The target is a bacterial putative nucleic acid-binding protein containing a PIN domain: MKIVSNTGPIIALAKIGKLGLLKEIAPEVLIPLTIYRELFAKVGRESQVIDQALADFMRVTEVKEIDPVITIAIAGLDEGEKQAIALASTFSEELVLLLDDRAGRRVAQKLGFSTTGSIGVLLRLKEKGAIENVGLLLSEMRDRGYWLDDKVIEVAKRLAGEND

The starting binder is a nanobody: DVQLQESGGGSVQAGGSLTLSCTASGLVDTISRSGWYRQAPGKERELIATIRNNGRTDYKDSVQGRFIITRDNTGDNTKSTVTLQMNRLKPEDTAVYYCNTYSPLFFRDTWGQGTRVTVSS

Modelled complex:
């Protein structure tokens, strides 16, 4: 199984020191070449963790020609989401699109892709025993500037079994 | 992960119709496909219909043209409902029907509890 991601979830997981754990979910994580430069522009201390992942399980991949149906369907999305969905559309094997924005996930789902966000990744990692507390990690993500609504955090904690 | 709630089973005379419903909740955006299985008394559980995220459907030959699977994700994205419209029912369709979903992220099939359908001669 592959993961195809834009930059948002990669930066979010790097900021809480959990990017390396994506390897526990998928042996290969792909990032479109055109949004790879965005990683360099946005990272400070996270750059070492991202470089380690790029040397191991993360790959920067060029998006080639895509089906015009895909091009039309993604036209209204931001560039990072466009590129992630476009890249995913070039594979025939099973994959998950890692996108944190709801609009991008909805378009991807209509195109037939399985999707998740950073929260779904944390929930899966807890289920595997790779992390102990989803709620604490979400609070840390918010403390480091990632936008998370209190209601979203409460739902995630309930799904993780952390509200007792 | 994903939780399933099934409804719509019951008894009907041959030639009648029933609609089964399966509502998924939780991490429904991770689902790549949903389907219906059935298990008749003394038989193996068999796949009868599937639907993928893009709307592609597949049917077992014995139900092709009589059963229609659909999926509705309208409203919010916290629920997904899969429906099996069963028409021109035969006594051979008597079984326990199970809803199933697959999530690649969890590498897991999730199963409903089963709903009984009885078709009288």
């Amino acid at each position: 199984m592959k993961i195809v991601s834009n930059t948002g979830p990669i930066i979010a997981l790097a900021k809480i020191g959990k990017l390396g754990l994506l390897k526990e979910i998928a042996p290969e994580v792909l990032i479109p070449l055109t949004i790879y430069r965005e990683l360099f522009a946005k990272v400070g201390r996270e750059s070492q963790v991202i470089d380690q992942a790029l040397a191991d399980f993360m790959r920067v991949t060029e998006v080639k020609e895509i089906d015009p149906v895909i091009t039309i369907a993604i036209a209204g999305l931001d560039e990072g989401e466009k590129q992630a969905i476009a890249l995913a559309s070039t594979f025939s094997e099973e994959l998950v699109l890692l996108l944190d924005d709801r609009a991008g996930r909805r378009v991807a789902q209509k195109l037939g892709f399985s999707t998740t966000g950073s929260i779904g990744v944390l929930l899966r990692l807890k289920e595997k025993g790779a992390i102990e507390n989803v709620g604490l990690l979400l609070s840390e993500m918010r403390d480091r500037g990632y936008w998370l609504d209190d209601k979203v955090i409460e739902v995630a904690k309930r799904l993780a079994g952390e509200n007792d | 992960d994903v939780q399933l709630q099934e409804s719509g089973g019951g008894s009907v005379q041959a030639g009648g119709s029933l609609t089964l419903s399966c509502t998924a909740s939780g991490l429904v955006d991770t689902i790549s496909r949903s389907g219906w299985y059935r298990q008749a008394p003394g038989k193996e559980r068999e796949l009868i219909a599937t639907i993928r995220n893009n709307g592609r459907t597949d049917y077992k030959d014995s139900v092709q043209g009589r059963f229609i699977i659909t999926r509705d994700n309208t409203g919010d994205n916290t629920k997904s409902t899969v429906t099996l419209q069963m028409n021109r029912l035969k006594p051979e369709d008597t079984a326990v029907y199970y809803c199933n979903t697959y999530s690649p992220l969890f590498f897991r099939d999730t199963w409903g509890q089963g709903t009984r359908v009885t078709v009288s001669s």

Numbering runs sequentially along each chain, without an antibody scheme. The site centers on target loop G112 to T116 and the flanking helices, which carry R105, L123, R124 and E127. The binder's CDR1 pairs backbone to backbone with that loop, CDR2 meets its start, and CDR3 lies against target E94 and the R124 helix. All structures and binding effects here are computed, not measured. Each step modifies the incumbent, the best design so far.

The first step combines G26->S, D29->S and F106->L. G26 grazes target L159, D29 forms a salt bridge with target R105 and backbone hydrogen bonds with T115, and F106 rests on target R124 and E127. Predicted affinity turns out much lower. No reliable pose emerges, and although the missing charge may matter, no single replacement can be blamed.

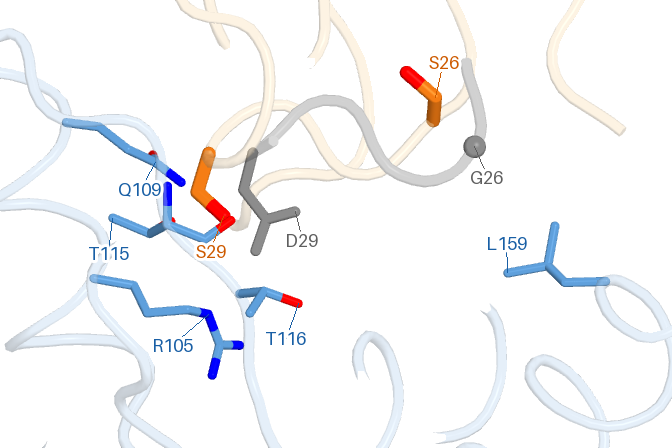
D29->S and G26->S overlaid on the earlier pose near target R105, T115 and L159, with old side chains gray, new ones orange and target residues blue. Each close-up shows one of several predicted models, with close polar atoms joined by dashes; the text goes by what most predictions agree on, which may be fewer bonds.

Next comes N53->I. N53 touches target G112 and hydrogen-bonds to the backbone of target F113. According to the prediction, the variant binds far worse than the incumbent. It has no dependable placement, so this design may rely on that hydrogen bond, which isoleucine's side chain cannot make.

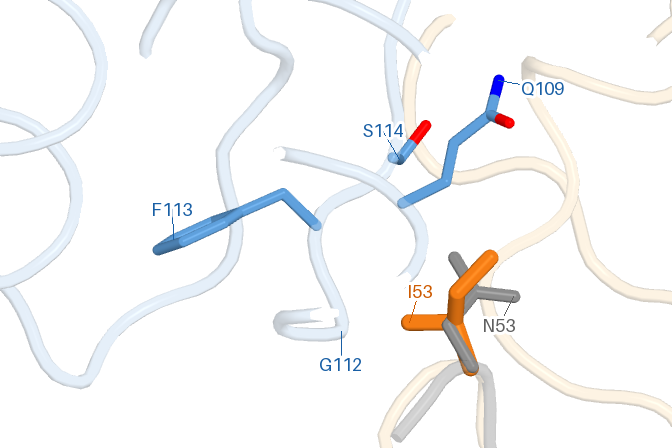
N53->I overlaid near target G112 and F113.

L27->I alters a leucine lying against target L123. The computed binding call is a large loss. The pose is uncertain, but branching closer to the backbone may fit this spot poorly.

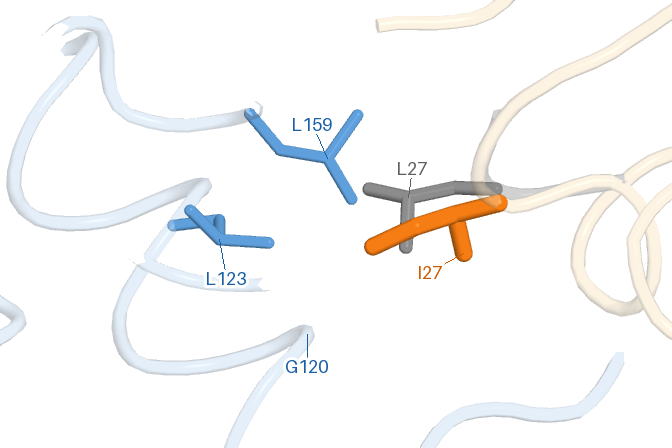
L27->I overlaid near target L123 and L159.

G26->A, L105->Y and F106->I come together. G26 skims target L159, L105 contacts target T116 and R124, and F106 contacts target R124 and E127. The predicted effect is strongly unfavorable. With no trustworthy pose, the cause remains open.

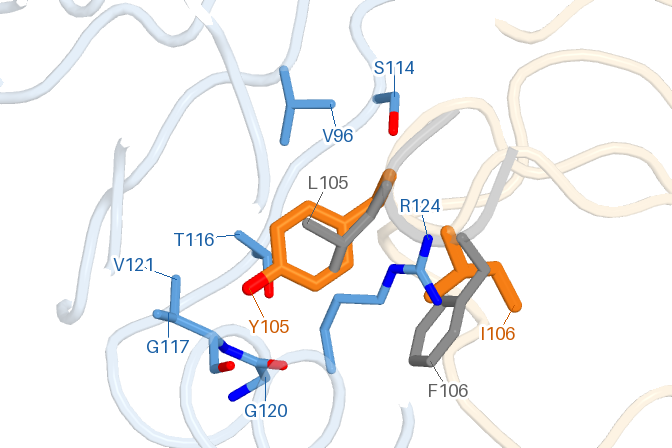
L105->Y and F106->I overlaid near target T116 and R124.

S32->K replaces a serine that only brushes target S114. Modelled affinity comes out far lower. No clear pose results; perhaps the long, charged lysine is hard to accommodate here.

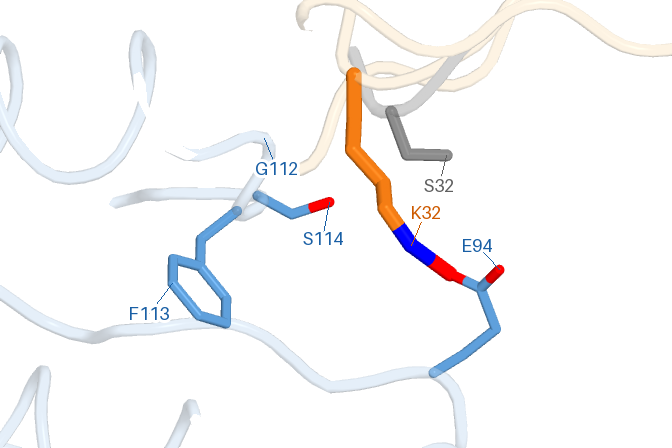
S32->K near target E94 and S114.

D29->W, L105->E and R108->V follow. D29 pairs with target R105, L105 lies on target T116 and R124, and R108 forms a salt bridge with target E127. The variant is predicted to bind far worse. It cannot be placed reliably, and either removing salt bridges or charging a hydrophobic contact could be responsible.

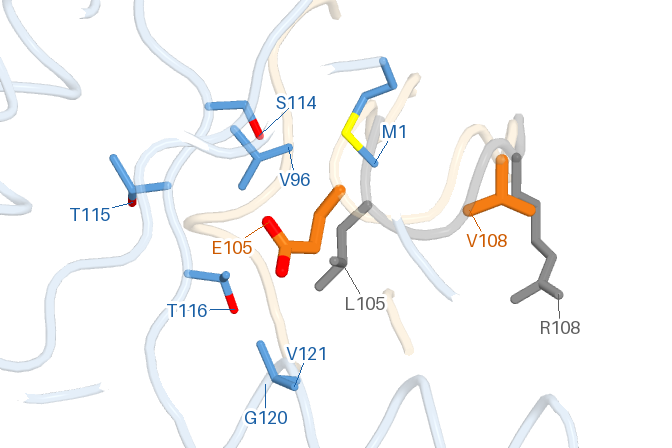
L105->E and R108->V overlaid near target V96, T116 and V121.

F107->E changes a residue with no stable target contact. The computed call is a large gain, and the variant becomes the incumbent. E107 forms a salt bridge with target R124, plausibly offsetting repulsion between that arginine and binder R108. Elsewhere, binder L27 reaches target L159 and binder L105 reaches target G120, while binder Y102 loses its hold on target E94.

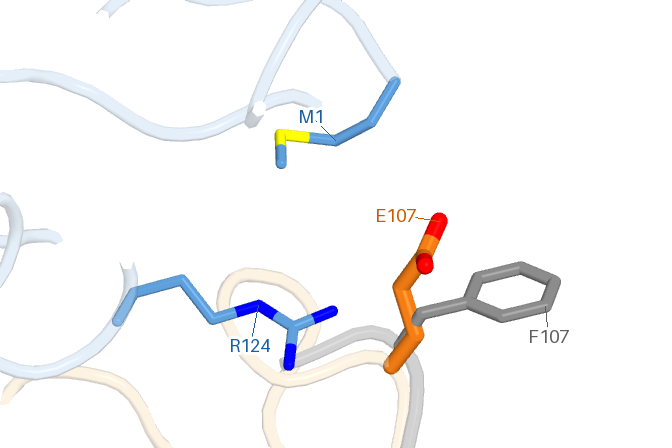
F107->E near target M1 and R124.

The next step joins I31->L, N53->I and L105->F. I31 grazes target Q109 and S114, N53 meets target G112 and F113, and L105 contacts target T116, G120 and R124. The predicted effect is favorable, and all three are carried forward. F105 keeps the leucine's contacts and adds target M1, I25, V96 and V121, apparently filling a hydrophobic pocket. I53 trades a hydrogen bond for packing against target Q109, G112 and F113, while L31 stays peripheral. No replacement earns sole credit, but N53->I fared badly alone, so its effect either depends on context or is outweighed here.

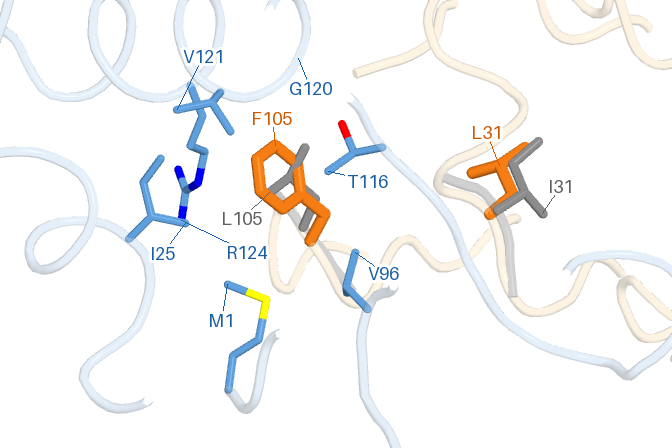
L105->F and I31->L with target M1, I25, V96 and V121.

L27->S, S32->G and P104->Y are tried together. L27 lies against target L123 and L159, S32 skims target E94, and P104 sits on target E94 and S114. Expected affinity turns out much lower. No convincing pose forms, possibly because CDR1 loses a hydrophobic contact and CDR3 loses proline's rigidity.

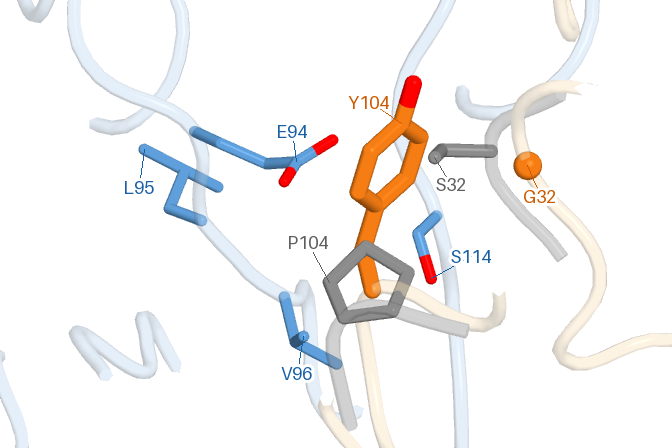
P104->Y and S32->G overlaid near target E94 and S114.

F105->W, F106->L and R108->Y all fall in CDR3. F105 occupies the pocket, F106 covers target R124 and E127, and R108 pairs with target E127. The prediction has this variant binding far worse. W105 reaches target I3 but loses the backbone hydrogen bond to target R124, which L106 now makes. L106 leaves target E127 and Y108 hardly reaches it, so weaker engagement of that glutamate may contribute.

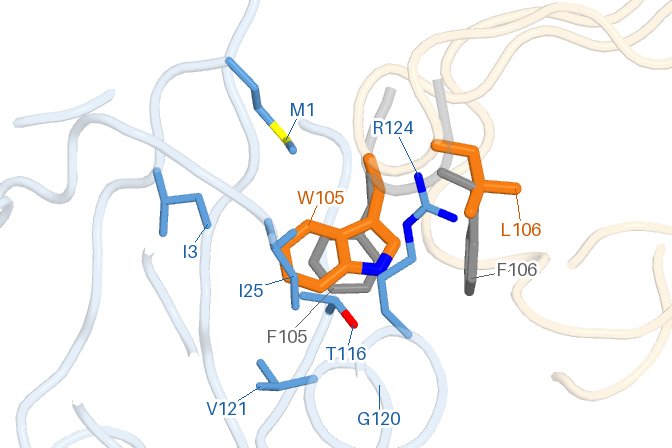
F105->W and F106->L near target I3, I25 and R124.

Y102->N replaces a tyrosine that now only grazes target E94. The computed call is a large loss. N102 makes no lasting contact, and despite some new contacts elsewhere, binder D29 and T30 lose backbone hydrogen bonds to target T115 and S114, respectively. The tyrosine may therefore support the binding loops indirectly.

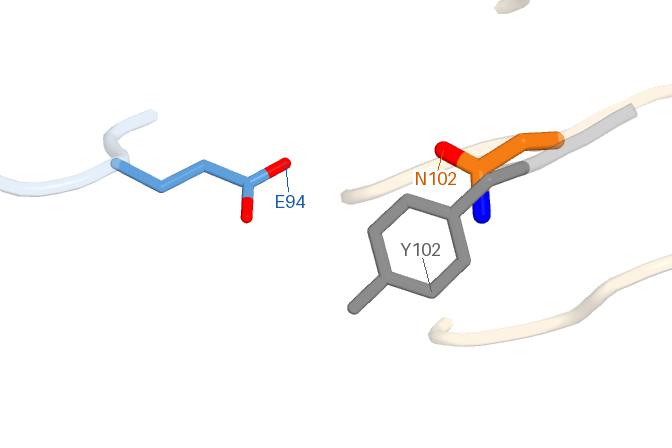
Y102->N near target E94.

F106->L now appears alone, replacing the ring over target R124 and E127. The predicted effect is unfavorable. L106 makes a backbone hydrogen bond to target R124 but loses the ring's packing, and binder L27 comes away from target L123 and L159. A flat ring probably covers those long, charged side chains better.

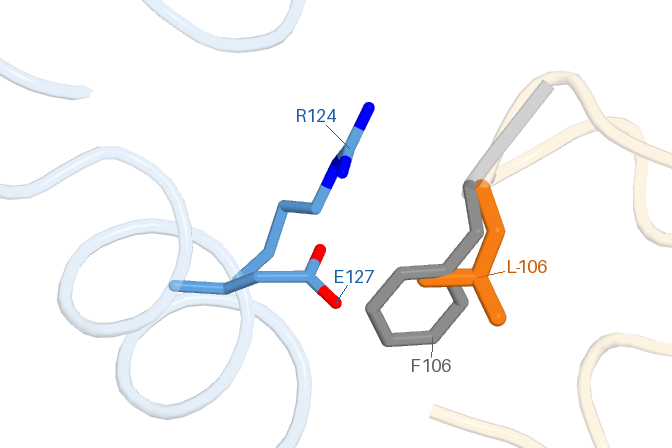
F106->L near target R124 and E127.

L27->E, I53->T and Y102->F come next. L27 contacts target L123 and L159, I53 lies along target Q109, G112 and F113, and Y102 brushes target E94. Computed affinity turns out far lower. E27 retains only target L123, T53 hydrogen-bonds to the backbone of target Q109 and G112, and F102 stays marginal. The new bonds may not repay the lost hydrophobic packing, though the replacements cannot be separated.

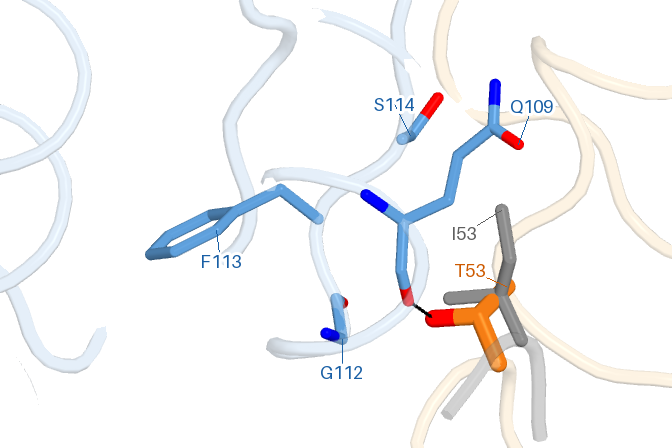
I53->T near target Q109, G112 and F113.

F105->Y adds a hydroxyl to the ring lodged among target M1, I25, V96 and V121. The variant is expected to bind far worse than the incumbent. Y105 hydrogen-bonds to the backbone of target G120 and V121, but gives up packing on V121 and its own backbone bond to target R124. Burying the hydroxyl likely costs more than it returns.

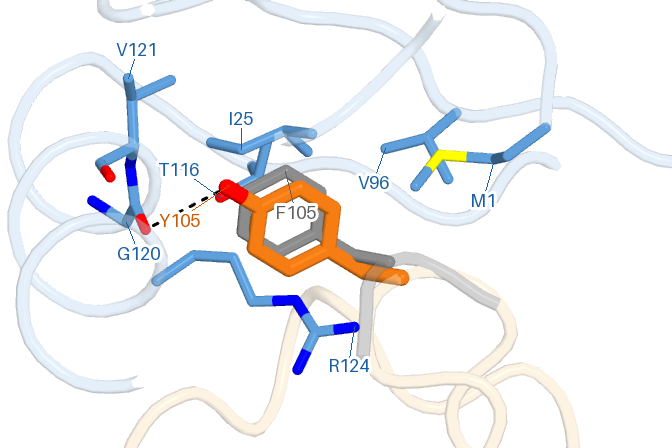
F105->Y near target G120, V121 and R124.

Another step combines D29->N, F105->I and F106->W. D29 engages target R105, Q109 and T115, F105 fills the pocket, and F106 covers target R124 and E127. The modelled call is a large loss. Without a credible pose, the lost charge and altered shapes are only candidate causes.

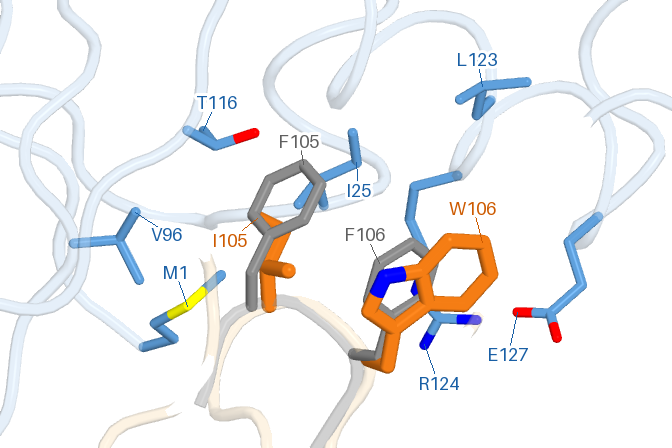
F105->I and F106->W near target V96, R124 and E127.

G26->L, L27->M and I53->F are made together. G26 borders target L159, L27 touches target L123 and L159, and I53 meets target Q109, G112 and F113. The predicted effect is strongly unfavorable. The pose is unresolved, so crowding by the larger side chains is only a guess.

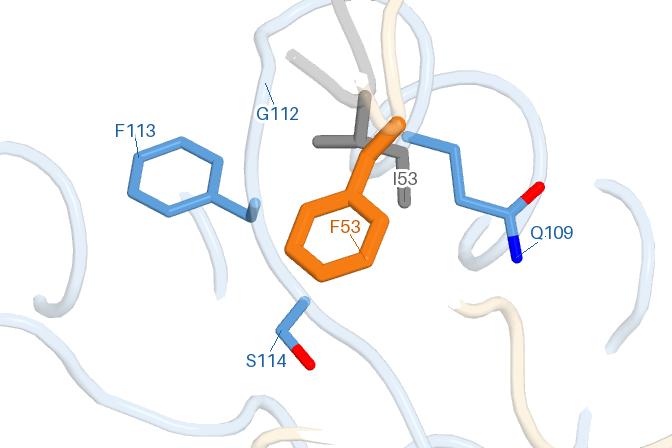
I53->F near target Q109, G112 and F113.

S32->T adds a methyl group to the serine skimming target E94. Predicted affinity is essentially unchanged, and the incumbent stays. T32 settles against target S114 and binder Y102 regains target E94, but binder I53 loses target F113 and binder L27 swaps target L159 for G120. These shifts seem to cancel.

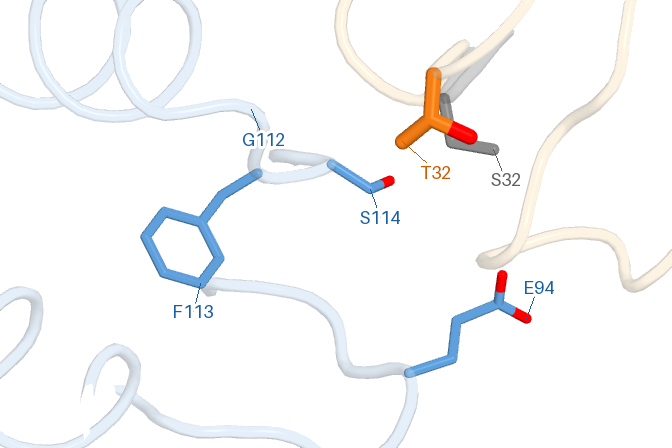
S32->T near target E94 and S114.

I53->F alone replaces the isoleucine against target Q109, G112 and F113. According to the prediction, the variant binds far worse. F53 contacts target E94 in place of Q109, and binder D29 loses its hydrogen bond to target Q109, suggesting that the ring is too bulky to sit as isoleucine does.

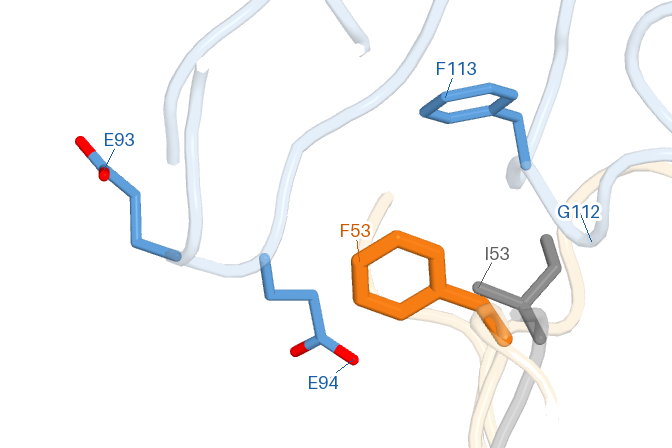
I53->F near target E94, G112 and F113, with the old binder overlaid on the new pose.

The best design overall carries I31->L, N53->I, L105->F and F107->E: DVQLQESGGGSVQAGGSLTLSCTASGLVDTLSRSGWYRQAPGKERELIATIRINGRTDYKDSVQGRFIITRDNTGDNTKSTVTLQMNRLKPEDTAVYYCNTYSPFFERDTWGQGTRVTVSS

It is predicted to bind far better than the start, with moderate confidence in the modelled interface.

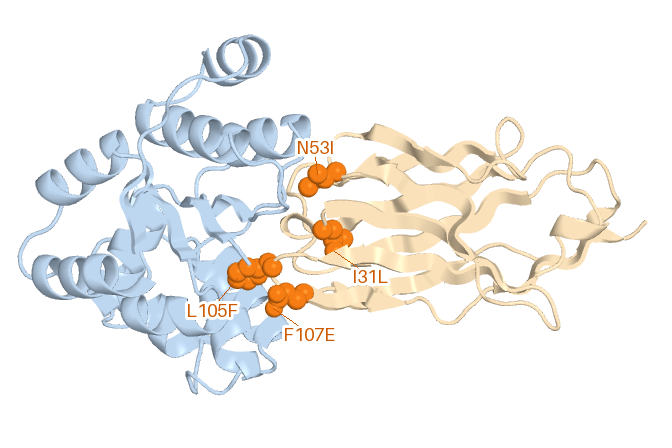
The final complex, with the target pale blue, the binder pale orange and changed side chains as orange spheres.

For this target, the predictions favor phenylalanine at binder position 105 for the hydrophobic pocket, and another at 106 over target R124 and E127. They favor glutamate at binder 107, the only improvement isolated on its own, although its salt bridge is not among the final contacts. Binder D29 and R108 supply charges opposite to target R105 and E127, while the backbone of binder D29 and T30 pairs with target T115. Leucine suits binder 27, isoleucine fits 53 in the final context, and binder Y102 is worth keeping despite its slight contact. The predictions argue against a hydroxyl in the pocket, leucine at binder 106, isoleucine at 27, phenylalanine at 53 and lysine at 32, where a small serine or threonine is tolerated.